Designing a nanobody against an Escherichia coli HPr domain

The target is the HPr domain of Escherichia coli multiphosphoryl transfer protein 2: ALIVEFICELPNGVHARPASHVETLCNTFSSQIEWHNLRTDRKGNAKSALALIGTDTLAGDNCQLLISGADEQEAHQRLSQWLRDEFPHC

The starting nanobody is: QWQLVESGGGLVQAGGSLRLSCTASGFTFSNLATGWYRQTAGNEREWVAFITSRGITDYADSVKGRFTISRDNAKNTVYLQMNSLKPEDTAVYYCATVDPNNPSLVSWGQGTPVTVSS

Backbone model:
């Protein structure tokens, strides 16, 4: 299993549009991907926009993705890059 | 046991309105993110509206300004008010919520069909 650590930089947090983008990207991988909001201690399946919204993630929250599966190396690389380069603009 | 029960679907003419209800039994919506999805034949289920545990709402672009999601905690019910309906809104509408026993999962209702005739 692999972990991506990041801070949510979205000014309005994880609402429907950012959650939908995370859901779409995560569904391209066979690995299980769990979003963990360290402030709220809520976890959600990153392949579900509703579960992501349920983590109550706000701007500045420390978060982790837990990635486990056959393509976990590819998923880790792609998600790490996407969270850095694209996620803040969602 | 807990369950989600949708109601309020039906046949309506274009330009009309419907109000969908999703009532939970066996658990309380107040701490659970809840949403409405819809699905047409041969297509993937698409999200329509979400409401967070704090009551913050969000909508798909195709329904903004026409649909309103709301929650009535006294009735343990989430609503979708659908105004200015169009034939392209024809779908089976599903209520969904974060599973109260396993927050990594999503629980779904059985769906309520909506048909908008021209």
């Amino acid at each position: 299993a692999l972990i991506v650590e990041f801070i949510c930089e979205l000014p309005n947090g994880v609402h429907a549009r950012p959650a939908s983008h995370v859901e779409t990207l995560c569904n391209t991988f066979s690995s299980q991907i769990e979003w963990h909001n360290l402030r709220t201690d809520r976890k959600g399946n990153a392949k579900s926009a509703l579960a992501l919204i349920g983590t109550d993630t706000l701007a500045g929250d420390n978060c982790q993705l837990l990635i486990s599966g056959a393509d976990e190396q590819e998923a880790h690389q792609r998600l790490s890059q996407w969270l850095r380069d694209e996620f803040p603009h969602c | 046991q807990w369950q989600l029960v949708e109601s309020g679907g039906g046949l309506v003419q274009a330009g009309g309105s419907l109000r969908l209800s999703c009532t939970a039994s066996g658990f309380t919506f107040s701490n659970l993110a809840t949403g409405w999805y819809r699905q047409t034949a041969g297509n993937e289920r698409e999200w329509v509206a979400f409401i967070t545990s704090r009551g913050i709402t969000d909508y798909a672009d195709s329904v903004k300004g026409r649909f309103t999601i709301s929650r009535d905690n006294a009735k343990n019910t989430v609503y979708l008010q659908m105004n200015s309906l169009k034939p392209e809104d024809t779908a089976v509408y599903y209520c969904a919520t974060v599973d109260p026993n396993n927050p990594s999962l999503v629980s779904w209702g059985q769906g309520t069909p909506v048909t908008v005739s021209s």

The site centres on the target's helical residues Ala16, Ala49, Leu50 and Ile53, a nonpolar patch with polar and charged neighbours. At the start, the binder's Phe50 rests against all four, while its Trp47 and Asp58 add hydrogen bonds. Numbering runs sequentially along each chain, without an antibody scheme.

All structures and outcomes here are computed predictions, and none is a laboratory measurement. Each design makes one swap in the incumbent, the best binder so far.

What happens with tyrosine in place of Val106, a CDR3 residue lying against the target's Leu50? The predicted loss is large. No reliable pose emerges, so the new contacts are unknown, but the aromatic ring may be too bulky for this spot.

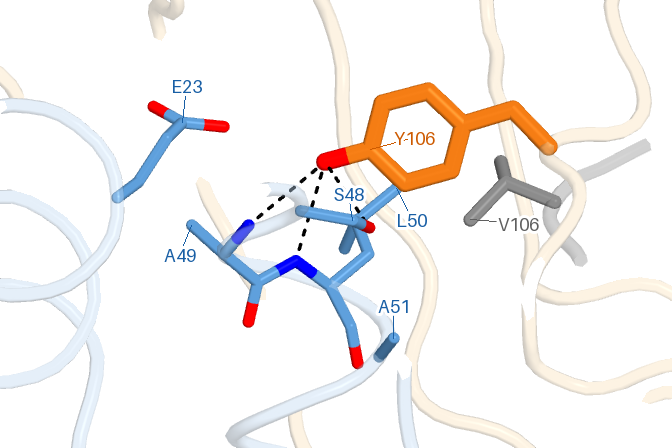
Tyrosine (orange) in place of Val106 (gray), with the target's Glu23, Ser48, Ala49, Leu50 and Ala51 in blue. In every panel, a dashed line is a polar contact in that particular model; the text follows the consensus of the predictions, so the two can differ.

How does the binder fare with methionine in place of Phe50, the framework residue spanning the target's Ala16, Ala49, Leu50 and Ile53? This swap is expected to reduce affinity. The binder cannot be placed with confidence, though a flexible chain plausibly covers the patch less well than a broad, rigid ring.

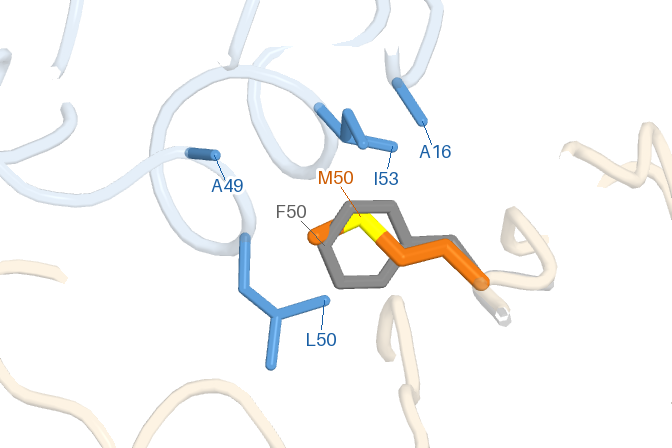
Methionine in place of Phe50, with the target's Ala16, Ala49, Leu50 and Ile53.

What about asparagine in place of Arg54, whose positive charge in CDR2 sits near that of the target's Arg39? The result is a predicted loss. Asparagine finds no lasting partner; the binder's Trp47 settles against the target's Ser20, while its Ala33 leaves the target's Ile53. Any relief from repulsion seems to be outweighed, perhaps by that shift.

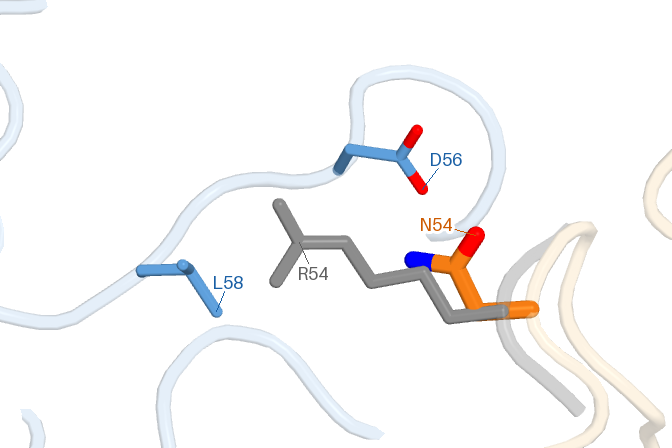
Asparagine in place of Arg54, with the target's Asp56 and Leu58.

What comes of asparagine in place of Val106, the CDR3 contact with the target's Leu50? Affinity is expected to fall sharply. There is no trustworthy pose to inspect, but a polar amide is probably a poor partner for leucine, suggesting that chemistry matters here as well as size.

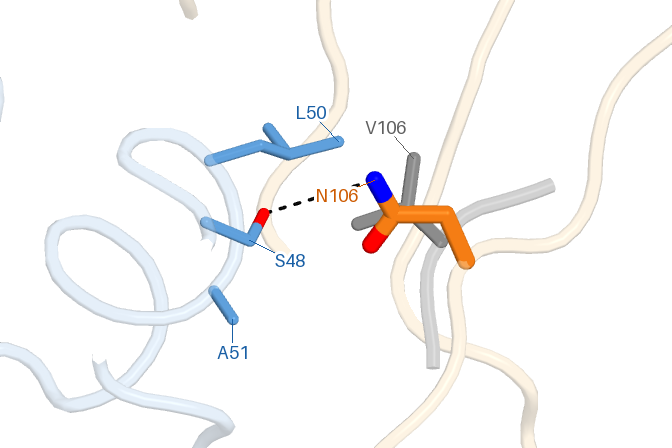
Asparagine in place of Val106, with the target's Ser48, Leu50 and Ala51.

What does glutamine do in place of Thr97, a CDR3 residue that grazes the target's Leu50? Predicted affinity is about the same, and the starting design remains the incumbent. Glutamine also just brushes that leucine. The binder's Asp58 gains a salt bridge to the target's Arg17 while its Ala33 loses the target's Ile53, changes that may cancel.

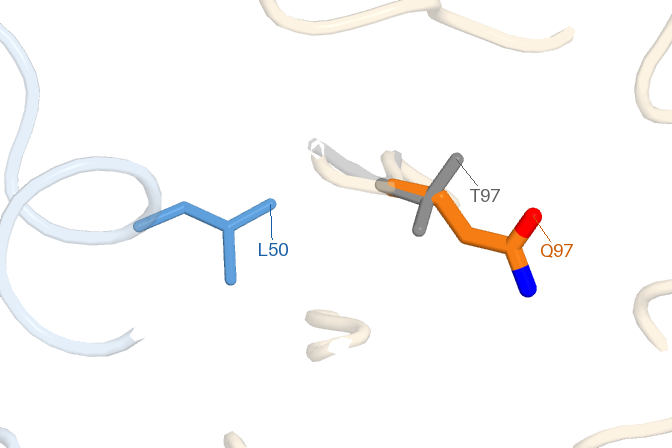
Glutamine in place of Thr97, with the target's Leu50.

How about arginine in place of Ile56, a CDR2 residue with no consistent target contact? This is a predicted gain, and the design becomes the incumbent. Arginine hydrogen-bonds to the backbone of Asn12 in a target loop, although the binder's Trp47 loses its bond to the target's Ser20. The benefit may come from the new bond or simply from removing a greasy side chain that had no partner.

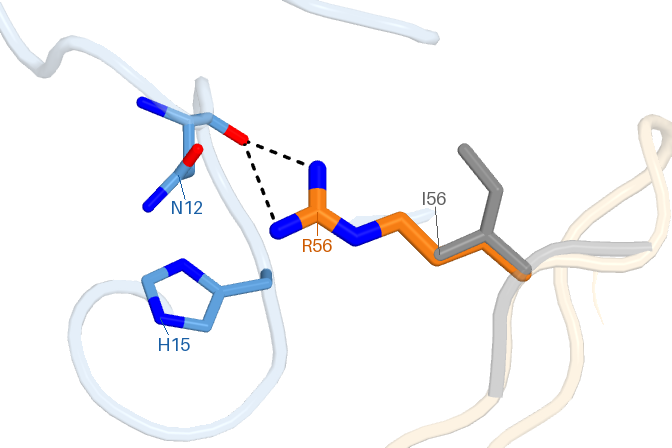
Arginine in place of Ile56, with the target's Asn12 and His15.

What follows from isoleucine in place of Val106, where CDR3 meets the target's Leu50? The swap is expected to enhance affinity, and it joins Arg56 in the incumbent. Isoleucine keeps that contact and also reaches the target's Ser48. One extra carbon probably fills the space better while keeping the side chain branched and nonpolar.

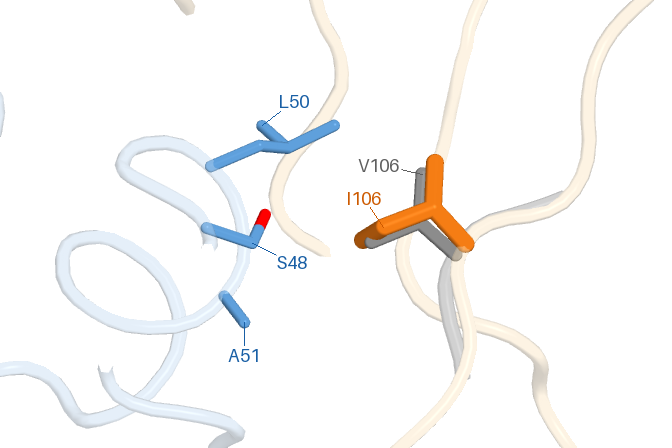
Isoleucine in place of Val106, with the target's Ser48, Leu50 and Ala51.

And threonine in place of Ile106, which now lies against the target's Ser48 and Leu50? A loss is predicted. Threonine only skims that serine. The binder's Ala33 moves from the target's Ile53 to Leu50, its Arg54 meets the target's Asp56, and its Asp58 loses a hydrogen bond that the incumbent makes to the target's His15. Threonine is branched too, but probably too small and polar to cover the leucine.

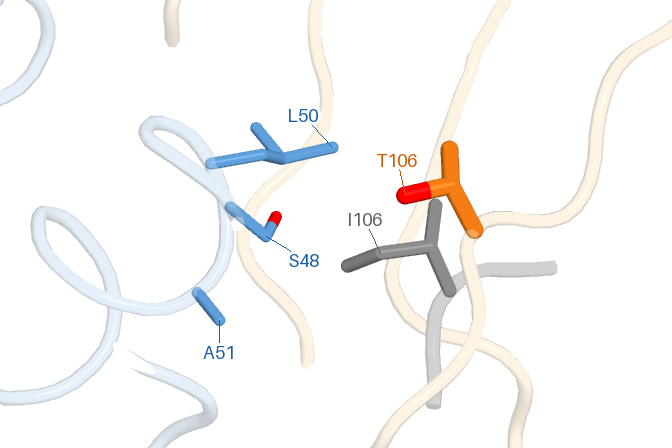
Threonine in place of Ile106, with the target's Ser48, Leu50 and Ala51.

What is the effect of glutamate in place of Ala33, the CDR1 residue touching the target's Ile53? It is expected to reduce affinity greatly. Glutamate forms a salt bridge with the target's Arg42 and contacts its Leu50 and Gly54, while the binder's Arg56 bonds to the target's Asp56 and Ile53 backbone. However, the binder's Val98 and Asp58 lose their links to the target's Leu50 and His15, respectively. Crowding a charge against the nonpolar patch likely costs more than the new bonds repay.

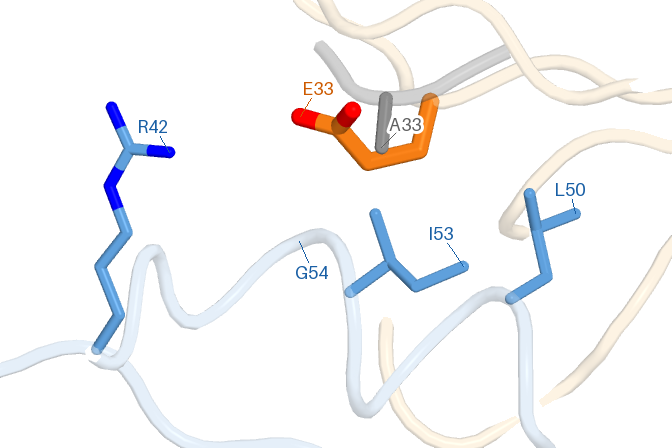
Glutamate in place of Ala33, with the target's Arg42, Leu50, Ile53 and Gly54.

How does leucine fare in place of Arg56, which in this incumbent only brushes the target's Val14 and His15? It brings a predicted loss. Leucine holds no stable contact. The binder's Trp47 regains its bond to the target's Ser20, but its Arg54 and Lys64 approach like charges on the target, Arg39 and Arg17. As with isoleucine, an unpartnered hydrophobic chain seems unwelcome at this CDR2 position.

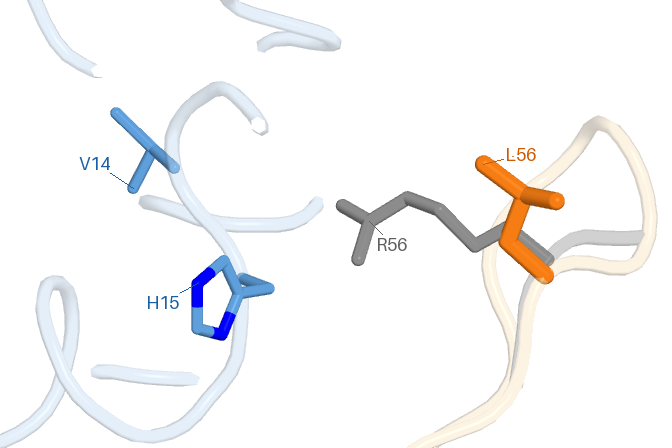
Leucine in place of Arg56, with the target's Val14 and His15.

What happens with serine in place of Arg56, given the same light contact with the target's Val14 and His15? Little change in affinity is expected, so arginine stays. Serine has no regular partner, and the binder's Asp58 and Val98 lose their links to the target's His15 and Leu50. Arginine's length and charge appear dispensable.

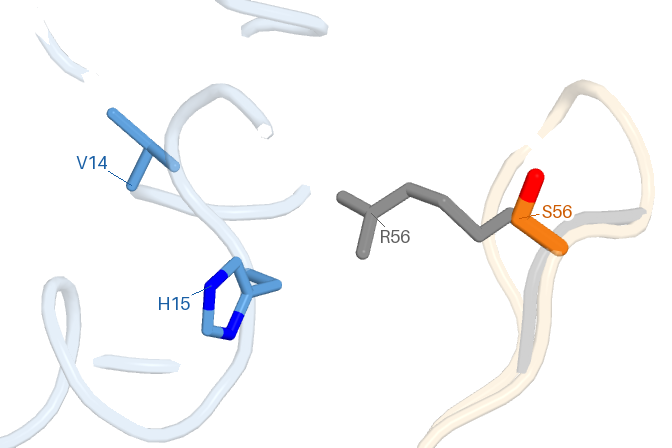
Serine in place of Arg56, with the target's Val14 and His15.

What about glycine in place of Arg56, removing the side chain that skims the target's Val14 and His15? Predicted affinity holds roughly level, and the incumbent stands. Glycine makes no lasting contact, while elsewhere the binder gains links to the target's Ser20 and Ile53 and loses one to Leu50. This suggests that the earlier gain came mostly from removing isoleucine.

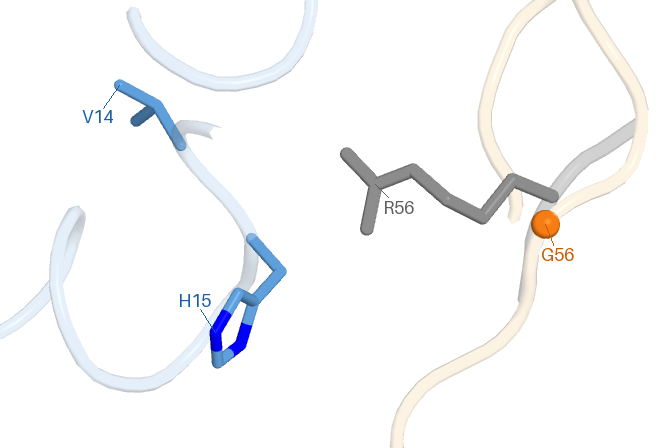
Glycine in place of Arg56, with the target's Val14 and His15.

What does valine do in place of Ala96, a CDR3 residue just within reach of the target's Leu50? A large loss is predicted. Valine presses against that leucine, and the binder's Tyr37 hydrogen-bonds to the target's Glu23 and Ala49 backbone. Yet the binder's Val98 leaves the leucine, its Ala33 slides there from the target's Ile53, and its Asp58 loses the bond to the target's His15. The added bulk may push the binder out of its preferred seating.

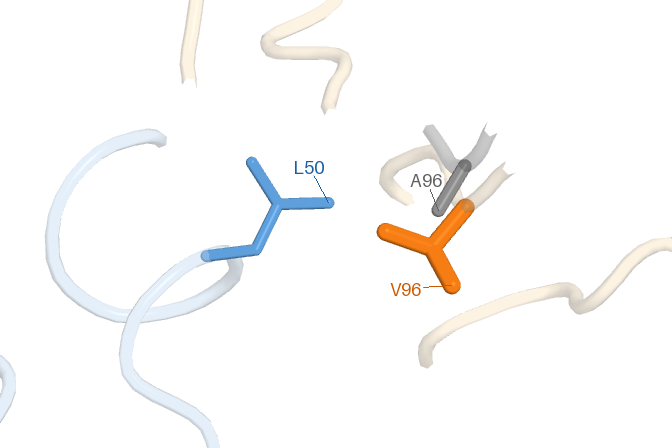
Valine in place of Ala96, with the target's Leu50.

What comes of glycine in place of Pro103, which in CDR3 lightly touches the target's Lys43, Gly44, Asn45 and Ala51? Affinity is predicted to stay much the same, and the swap is not kept. Glycine grazes only the first two, and the hydrogen bond to the target's His15 passes from the binder's Asp58 to its Arg56. Proline's rigid ring seems to contribute little.

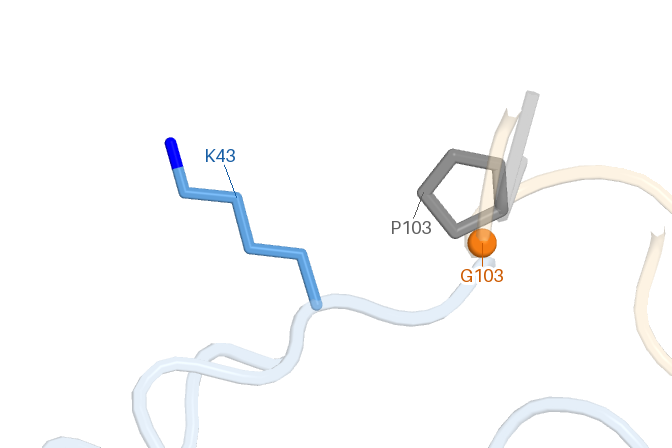
Glycine in place of Pro103, with the target's Lys43.

How about serine in place of Thr52, a CDR2 residue in faint contact with the target's Ile53 and Asp56? This design is expected to enhance affinity and becomes the incumbent. Serine brushes only the isoleucine, and the binder's Asp58 loses its bond to the target's His15. Dropping a methyl group might ease the fit, but the contacts do not explain the gain.

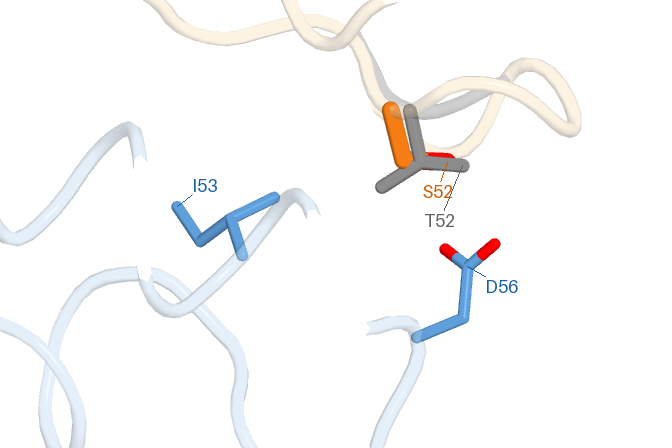
Serine in place of Thr52, with the target's Ile53 and Asp56.

The best design overall carries Ser52, Arg56 and Ile106, for a large predicted gain over the start, with an interface modelled at moderate confidence: QWQLVESGGGLVQAGGSLRLSCTASGFTFSNLATGWYRQTAGNEREWVAFISSRGRTDYADSVKGRFTISRDNAKNTVYLQMNSLKPEDTAVYYCATVDPNNPSLISWGQGTPVTVSS

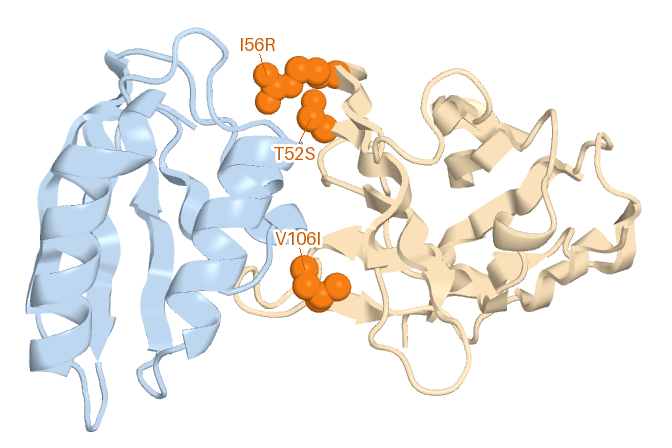
The final complex, with the target pale blue, the binder pale orange and the swapped side chains as orange spheres.

What does this target want from a binder? The predictions favor close-fitting nonpolar cover for its helical patch. On the binder, that means an aromatic Phe50 across the centre, a small Ala33 against the target's Ile53, and a branched, hydrophobic Ile106 against the target's Leu50 and Ala51. Hydrogen bonds surround this core in the final model: the binder's Trp47 and Ser53 reach the target's Ser20 and Asp56, its Asp58 the target's Ala16 backbone, and its Arg56 the target's Asn12 and Val14 backbone. Of these four, only position 56 is varied, and serine or glycine does about as well as arginine.

The predictions also favor serine over threonine at binder position 52 and arginine over asparagine at 54. They argue against leucine or isoleucine at 56, tyrosine or small polar residues at 106, glutamate at 33 and extra bulk at 96, even where such swaps create new contacts.